# Side-chain swaps in an antibody Fv designed against the toxin RelE

The starting design is an antibody Fv modelled against the addiction module toxin RelE from Rodentibacter, where it sits on a surface made largely of loops. All structures and binding changes described here are computational predictions, not experimental observations.

Target sequence: MSWRQSLAWNIKFLPSAVKEFKKLDKTTSARIFSYLREVAKLDDPTMRGKGLTGNLAGYWRYRIGDYRVITQLQNGEMIITVIKINHRSKVYEKV

Starting design: VH: EVQLVESGGGLVQPGGSLRLSCAASGFTISSRKMHWVRQAPGKGLEWVAYINPGGSGTSYADSVKGRFTISADTSKNTAYLQMNSLRAEDTAVYYCARESRGLLFSIEYWGQGTLVTVSS VL: DIQMTQSPSSLSASVGDRVTITCRASQSIGNYLAWYQQKPGKAPKLLIYSATTLLSGVPSRFSGSRSGTDFTLTISSLQPEDFATYYCQQGDYSSRLYTFGQGTKVEIK

The two are predicted to dock like this:
């Protein structure tokens, strides 16, 4: 308990999300990473973003400009894992 | 050590008002999501409300929305539940409760509760 | 609103019995499901978070599992101190609401 209270959330990317992240222009990737770092500093990362439902139930989505970042919040371990980065125009297939 | 101590319960007539207090120690109240959960005599648990860390948002059960207000005062390290337009069905033990950092959507710390009786 | 349907409402068991309590969510909630124990006159006590993870200090005879929207709390060998009421709970997934199941009272046979 006490050690958990002193730690920030850690950000990790799945290998496939790393590939998606690398395809973004530098301005976009910097904005996304900066936003995620601010979320990781929160005591509760669910204070931002939205919990997903349906076949994506259990995942947490953040919106940064025209992009949607799908994450998994690893409860207890305090890890935010980036699963997917989608452009808004493709949301109906993969959100 | 985390402790939560509720107070302010008692007997009140229908239509009346009551404010419950939850004095916190061992942590800064604005740093955690705080809840009120109630339990009518012989019945199950019913979630009532929460307030986000720093007071950045609140949520209420439909059964109390518009009548109850959750708040927190960091200078007194105390959370409150203002209950207005009380009804007989609001009769319950009211627990103050806190989530833990890193244990999302789970309520780890609970007070011992304070009884509210709404009766003519 | 997400409804949590808990069953059975009560059960009678003997010390040493294996006890199984189920909770069904009305829609997918991922693993964000907690289990609580409550003894008469006392506040609830968190046992399990994230559907399957025991809170530190909770005896290993308690376990949780998930299959889709069905969640199970199991007590492998019931002890005298385990006679209590058990609740499942989900929270703040999409509606910003928390919901408890109706409870399961475990009584001595």
């Amino acid at each position: 308990m006490s050690w958990r209270q002193s730690l920030a959330w850690n950000i990790k990317f799945l290998p496939s999300a790393v590939k998606e992240f690398k395809k973004l222009d530098k301005t976009t990737s910097a904005r996304i990473f900066s936003y995620l770092r601010e979320v990781a500093k929160l005591d509760d990362p669910t204070m931002r973003g939205k919990g997903l439902t349906g076949n994506l139930a259990g995942y947490w989505r953040y919106r940064i400009g025209d992009y949607r970042v799908i994450t998994q919040l690893q409860n207890g371990e305090m890890i935010i894992t980036v699963i997917k980065i989608n452009h808004r125009s493709k949301v109906y297939e993969k959100v | 050590e985390v402790q939560l101590v509720e107070s302010g319960g008692g007997l009140v007539q229908p239509g009346g008002s009551l404010r419950l207090s939850c004095a916190a120690s061992g942590f800064t109240i604005s740093s955690r999501k705080m809840h009120w959960v109630r339990q009518a005599p012989g019945k199950g648990l019913e979630w009532v409300a929460y307030i986000n860390p720093g007071g950045s948002g609140t949520s209420y059960a439909d059964s109390v929305k518009g009548r109850f207000t959750i708040s927190a005062d960091t200078s007194k390290n105390t959370a409150y539940l203002q209950m207005n337009s009380l009804r007989a069905e609001d009769t319950a033990v009211y627990y103050c409760a806190r989530e833990s950092r890193g244990l999302l959507f789970s309520i780890e710390y609970w007070g011992q509760g304070t009884l509210v009786t709404v009766s003519s | 609103d997400i409804q949590m349907t808990q069953s059975p409402s009560s059960l009678s068991a003997s010390v040493g019995d294996r006890v199984t309590i189920t909770c069904r969510a009305s829609q997918s909630i991922g693993n964000y499901l907690a289990w609580y124990q409550q003894k008469p006159g006392k506040a609830p006590k968190l046992l399990i978070y994230s559907a399957t993870t025991l809170l530190s200090g909770v005896p290993s005879r308690f376990s949780g599992s998930r299959s889709g929207t069905d969640f199970t709390l199991t007590i492998s060998s019931l002890q005298p101190e385990d006679f209590a009421t058990y609740y499942c709970q989900q929270g703040d997934y999409s509606s910003r609401l928390y919901t408890f199941g109706q409870g399961t009272k475990v009584e001595i046979k």

Residues are numbered sequentially along each chain, not by an antibody scheme. In CDR-H3, heavy-chain Arg101 forms a salt bridge with target Asp43, Leu103 rests against target Arg4, Leu104 lies on target Trp9, Leu73 and Asn75, and Phe105 meets target Thr46 and Trp60. Heavy-chain Arg32 and Lys33 pair with target Asp43 and Asp44, respectively. Light-chain Tyr49 and Ser50 meet target Asn75, while light-chain Tyr32 and Tyr93 lie against target Gly58.

Each variant makes one swap in the incumbent, the best design so far, and is compared with it.

## CDR-H3 and the target's N-terminal segment

Tyrosine in place of heavy-chain Leu103 scores below the starting design. The leucine lies against target Arg4, and its backbone hydrogen-bonds to target Asn75. The variant cannot be placed reliably on the target, so a poor fit of the larger ring is only a possibility.

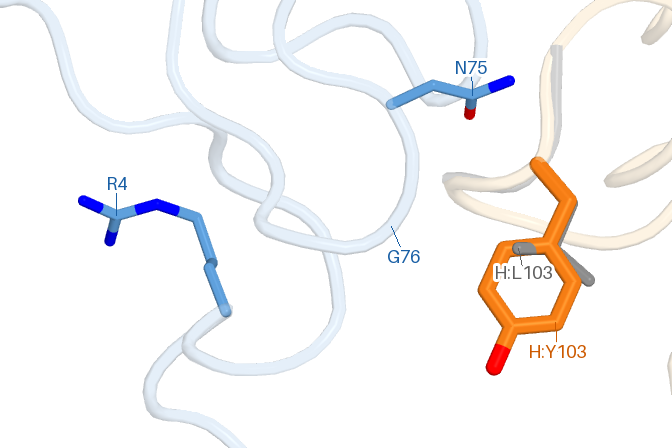
Tyrosine (orange) in place of heavy-chain Leu103 (gray), with target Arg4, Asn75 and Gly76 in blue. Only one of the repeated predictions is pictured each time, with dashes for its possible hydrogen bonds; the text counts only contacts that most of the models share.

Proline in place of heavy-chain Leu103 is also a predicted loss. Proline restricts the backbone and lacks an amide hydrogen, which could disturb the loop beside target Asn75, but no dependable structure is available to show this.

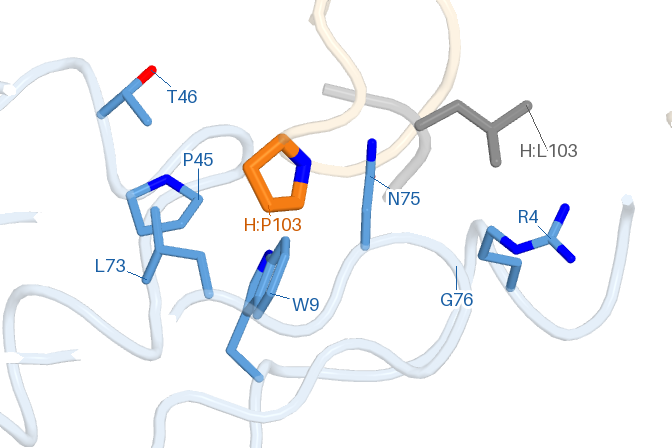
Proline in place of heavy-chain Leu103, laid onto the earlier design's pose, with target Arg4, Trp9 and Asn75.

Glycine in place of heavy-chain Arg101 is predicted to weaken binding. Besides pairing with target Asp43, the arginine hydrogen-bonds to the backbone of target Gln5 and Leu7 and leans on target Met78. The variant's pose is uncertain, but glycine offers neither the charge nor the reach for these contacts. The starting design remains the incumbent.

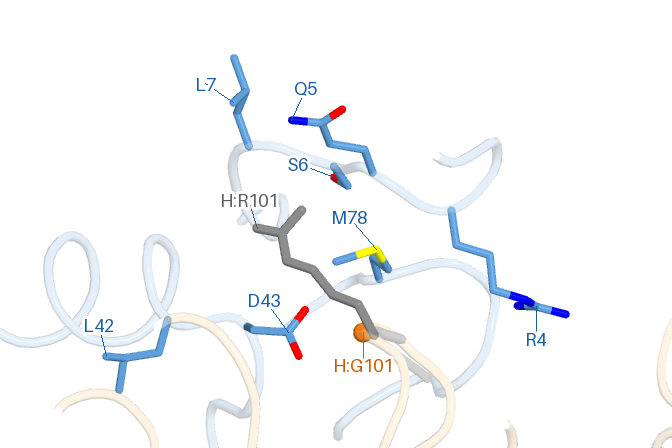
Glycine in place of heavy-chain Arg101, with target Gln5, Leu7, Asp43 and Met78.

## CDR-L1 and CDR-L3

Arginine in place of light-chain Ser28 is a predicted gain and is carried forward. The serine only grazes target Ala57, whereas the longer arginine also brushes target Gly54 and Asn55. Elsewhere, heavy-chain Pro53 gains contact with target Asp43, heavy-chain Arg32 loses its salt bridge to that residue, and heavy-chain Phe105 leaves target Trp60. Added reach may help, although such faint contacts do not fully explain the gain.

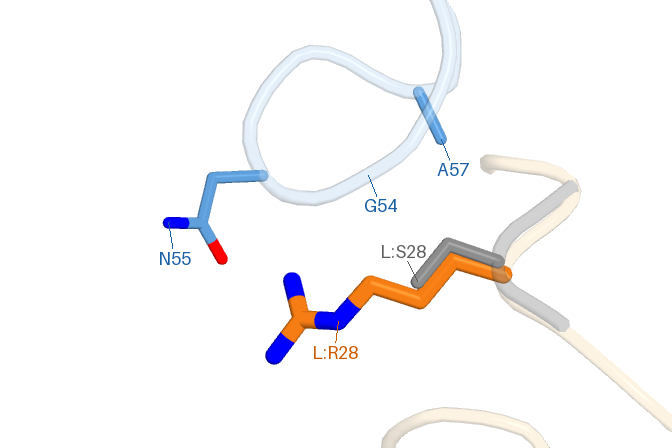
Arginine in place of light-chain Ser28, with target Gly54, Asn55 and Ala57.

Serine in place of light-chain Tyr93 scores above the new incumbent. In that incumbent the tyrosine lies against target Trp60, and serine keeps this contact with much less bulk. The salt bridge between heavy-chain Arg32 and target Asp43 also returns, suggesting that the Fv settles more easily without the ring. The incumbent now carries light-chain Arg28 and Ser93.

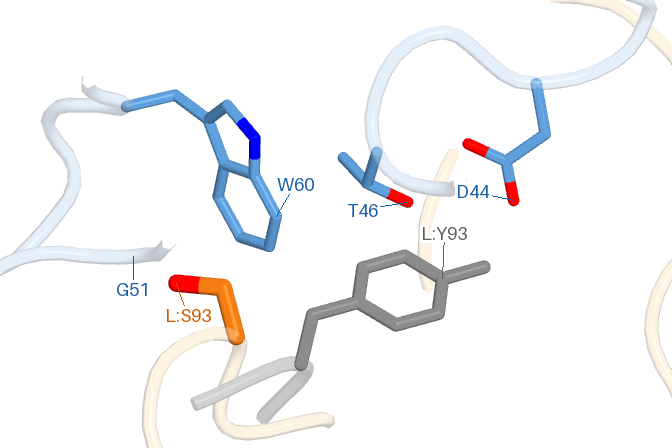
Serine in place of light-chain Tyr93, with target Thr46, Gly51 and Trp60.

## The hydrophobic patch under CDR-H3

Arginine in place of heavy-chain Leu104 is predicted to be strongly deleterious. The leucine occupies a largely nonpolar patch formed by target Trp9, Pro45 and Leu73, and its backbone hydrogen-bonds to target Asn75. The variant adopts a different pose, with arginine pairing with target Asp43 and bonding to the backbone of target Leu7 and Leu42. The patch probably cannot accommodate a charge, and the new polar contacts do not appear to compensate.

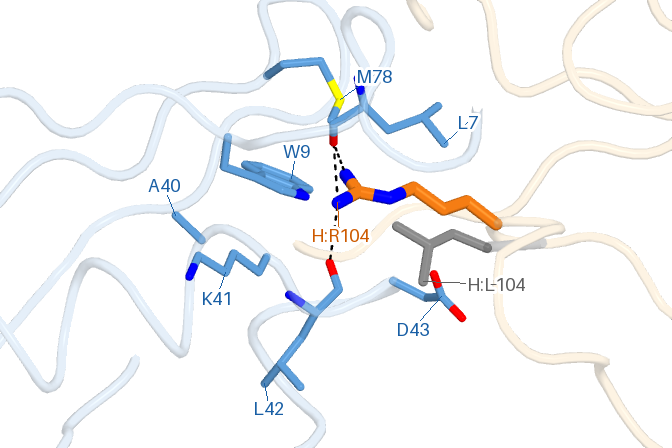
Arginine in place of heavy-chain Leu104, with the old binder laid onto the new pose beside target Leu7, Trp9, Leu42 and Asp43.

## The light-chain loops and framework

Glutamine in place of light-chain Ser93 is predicted to be neutral. It retains the contact with target Trp60, extends to target Gly51 and Gly58, and hydrogen-bonds to the backbone of target Tyr59. The cost of ordering and desolvating a longer polar side chain may offset these additions. Serine stays.

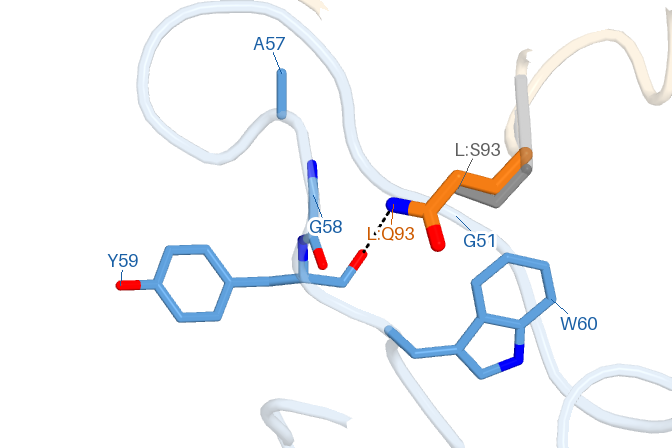
Glutamine in place of light-chain Ser93, with target Gly51, Gly58, Tyr59 and Trp60.

Serine in place of light-chain Arg28, a return to the starting residue, scores below the incumbent. It still skims target Gly54 and Ala57 but no longer reaches target Asn55, and light-chain Tyr32 shifts its hydrogen bond from the backbone of target Leu73 to that of Gly58. Arginine is thus favored with either tyrosine or serine at light-chain position 93, and it is retained.

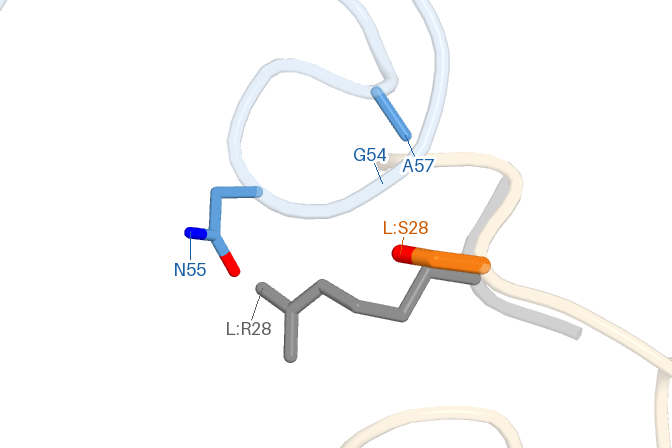
Serine in place of light-chain Arg28, with target Gly54, Asn55 and Ala57.

Asparagine in place of light-chain Tyr49 brings a large predicted loss. This framework tyrosine covers target Asn75 and Gly76, whereas the shorter asparagine scarcely reaches the first of them. Heavy-chain Arg101 gains contacts with target Gln5 and Asp43, but these apparently cannot replace a broad ring laid against the target loop.

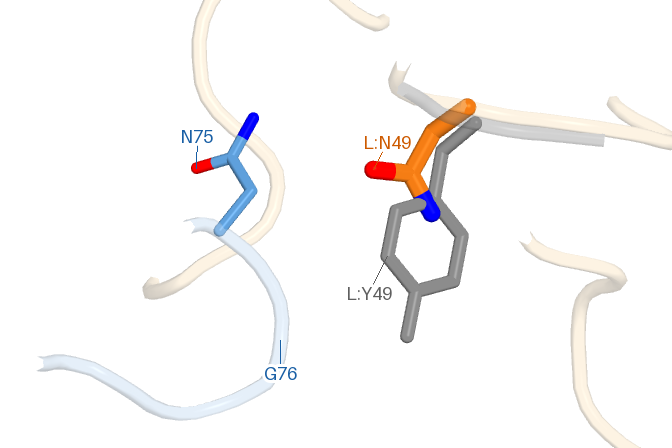
Asparagine in place of light-chain Tyr49, with target Asn75 and Gly76.

Glutamate in place of light-chain Ser94 scores about level with the incumbent and is not adopted. The serine makes only glancing contact with target Gly51, Leu52 and Thr53. Glutamate rests on target Thr53 and forms a salt bridge with target Lys50, while heavy-chain Arg101 gains contact with target Arg4. However, heavy-chain Arg32 loses its pairing with target Asp43, so one salt bridge may simply be traded for another.

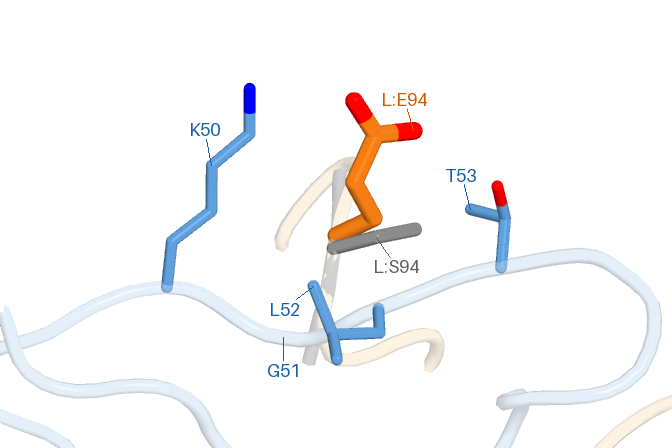
Glutamate in place of light-chain Ser94, with target Lys50, Gly51, Leu52 and Thr53.

## CDR-H3 and the neighboring light-chain framework

Methionine in place of heavy-chain Ser100 scores far below the incumbent. The serine hardly meets target Arg4, and the variant has no reliable pose, so contacts do not explain the loss. A small residue may be needed here to preserve the shape of CDR-H3.

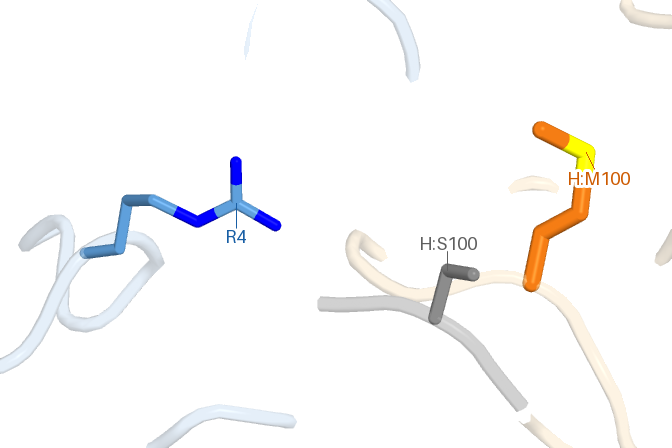
Methionine in place of heavy-chain Ser100, with target Arg4.

Proline in place of heavy-chain Leu103, now alongside light-chain Arg28 and Ser93, is predicted to weaken binding greatly. The swap removes the side chain that lies on target Arg4, and the complex is again poorly defined. The light-chain changes have not made proline acceptable.

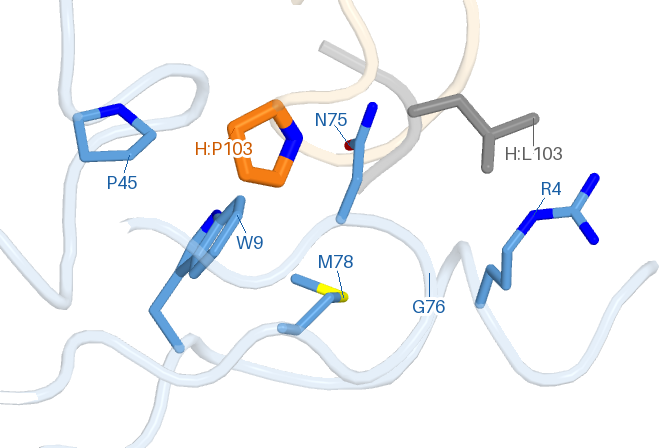
Proline in place of heavy-chain Leu103, superimposed on the earlier design's pose, with target Arg4, Asn75, Gly76 and Met78.

Arginine in place of light-chain Tyr49 is a large predicted loss. No trustworthy pose shows what becomes of the tyrosine's contacts with target Asn75 and Gly76. Since both a short polar residue and a long charged one fare badly, the aromatic ring is probably what suits this site.

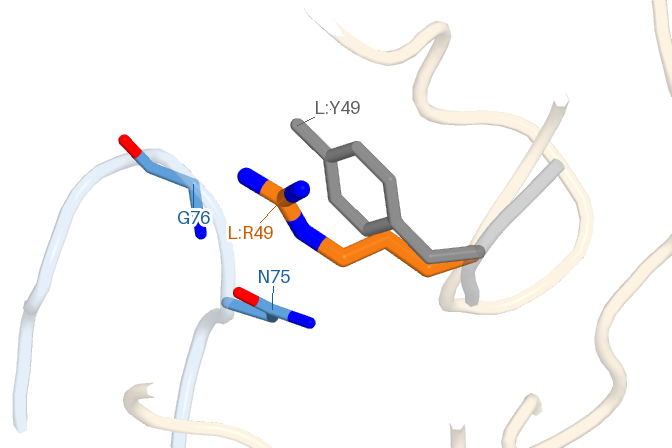
Arginine in place of light-chain Tyr49, with target Asn75 and Gly76.

Lysine in place of heavy-chain Arg101 leaves predicted binding essentially unchanged. It preserves the salt bridge to target Asp43, the hydrogen bond to the backbone of target Leu7 and the contact with target Met78. Contact with target Gln5 disappears, as does a potentially repulsive approach between heavy-chain Glu99 and target Asp44. Taken with the glycine variant, this suggests that a long, positive side chain is what matters. The incumbent keeps arginine.

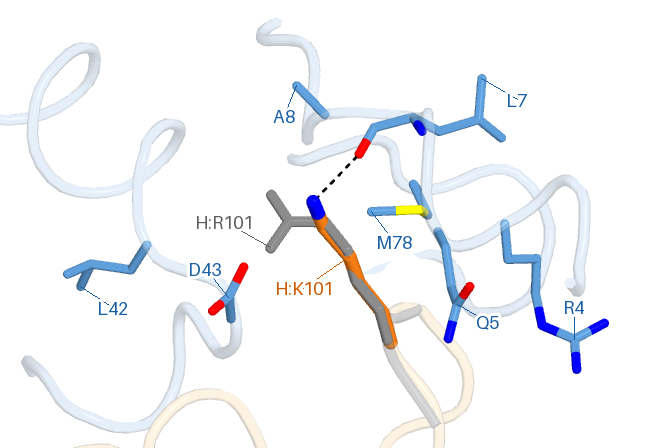
Lysine in place of heavy-chain Arg101, with target Gln5, Leu7, Asp43 and Met78.

## CDR-L3 near target Trp60

Glycine in place of light-chain Ser93 is predicted to strengthen binding. The contact with target Trp60 gives way to a hydrogen bond between the glycine backbone and that of target Gly51. Heavy-chain Leu104 also gains contact with target Thr46, and light-chain Arg28 settles onto target Asn55. Size alone is an unlikely explanation, since serine and glutamine score alike, but glycine's backbone freedom may let the two main chains meet. The incumbent now carries light-chain Arg28 and Gly93.

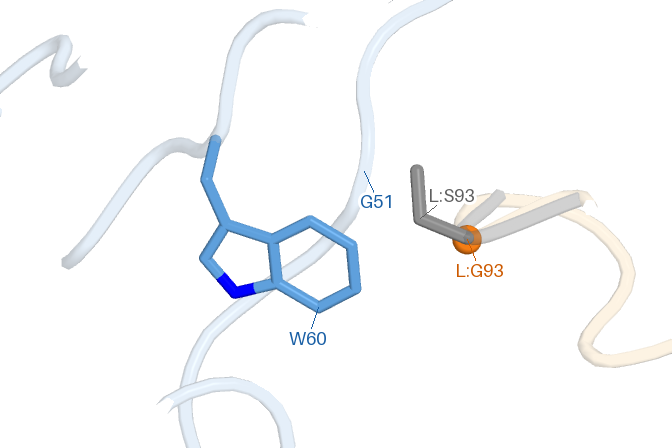
Glycine in place of light-chain Ser93, with target Gly51 and Trp60.

## The heavy-chain loops

Glutamate in place of heavy-chain Gly55 is predicted to be deleterious. The glycine has no consistent target contact, while glutamate reaches target Met47. At the same time, heavy-chain Pro53 comes away from target Asp43 and Met47, and heavy-chain Leu104 from target Pro45. The new contact seems to displace more useful packing.

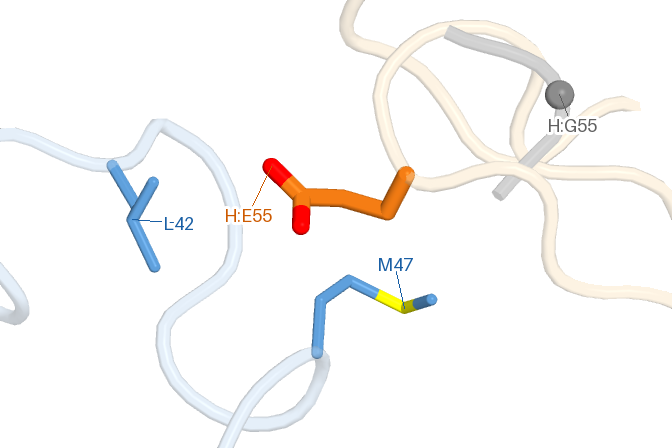
Glutamate in place of heavy-chain Gly55, with the old binder laid onto the new pose beside target Leu42 and Met47.

Glutamate in place of heavy-chain Leu103 scores far below the incumbent. An acid could in principle pair with target Arg4, which the leucine touches, but no credible pose emerges. Together with the tyrosine and proline variants, this suggests a preference for leucine's flexible, nonpolar shape.

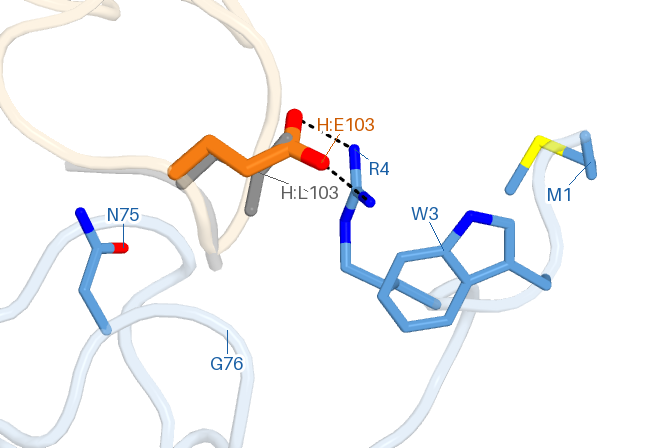
Glutamate in place of heavy-chain Leu103, with target Trp3, Arg4, Asn75 and Gly76.

Phenylalanine in place of heavy-chain Ser31 is a predicted loss. The serine only grazes target Asp43, whereas the ring presses against it, probably a poor match for a carboxylate. The variant also loses the contacts of heavy-chain Leu104 with target Thr46 and light-chain Arg28 with target Asn55. The incumbent is unchanged.

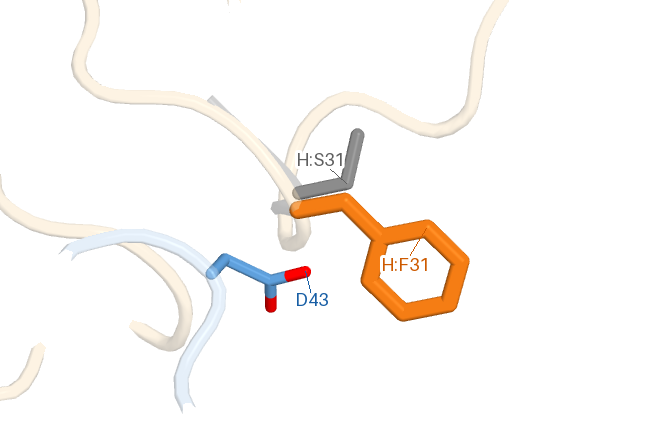
Phenylalanine in place of heavy-chain Ser31, with target Asp43.

## The whole interface

The best design has arginine in place of light-chain Ser28 and glycine in place of light-chain Tyr93, with the heavy chain unaltered. It scores far above the starting design, and its interface is predicted with moderate confidence.

Final design: VH: EVQLVESGGGLVQPGGSLRLSCAASGFTISSRKMHWVRQAPGKGLEWVAYINPGGSGTSYADSVKGRFTISADTSKNTAYLQMNSLRAEDTAVYYCARESRGLLFSIEYWGQGTLVTVSS VL: DIQMTQSPSSLSASVGDRVTITCRASQRIGNYLAWYQQKPGKAPKLLIYSATTLLSGVPSRFSGSRSGTDFTLTISSLQPEDFATYYCQQGDGSSRLYTFGQGTKVEIK

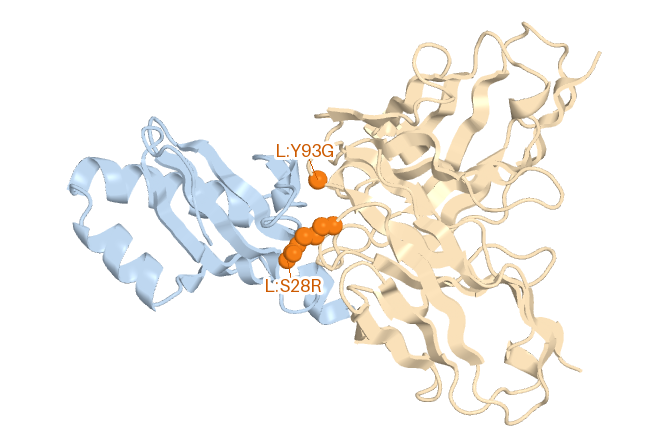
The whole final complex, with the target in pale blue, the binder in pale orange and the side chains that differ from the start as orange spheres.

The predictions favor an interface carried by CDR-H3 and light-chain Tyr49. Heavy-chain position 101 calls for a long, positive side chain, either arginine or lysine, to reach target Asp43. Leucine is preferred at heavy-chain position 103, against target Arg4, and at 104, on the nonpolar patch around target Trp9 and Leu73. Light-chain position 49 does best with tyrosine's ring over target Asn75 and Gly76. The predicted gains come from the light-chain loops, where arginine at 28 reaches target Asn55 and glycine at 93 bonds to the backbone of target Gly51.

The predictions disfavor glutamate, proline or tyrosine at heavy-chain position 103, arginine at 104, removal of the side chain at 101, and loss of the light-chain Tyr49 ring. They also favor keeping heavy-chain Ser31, Gly55 and Ser100 small, although each of these rests on a single swap. An added contact is not enough by itself on this target, particularly when it comes at the expense of existing ones.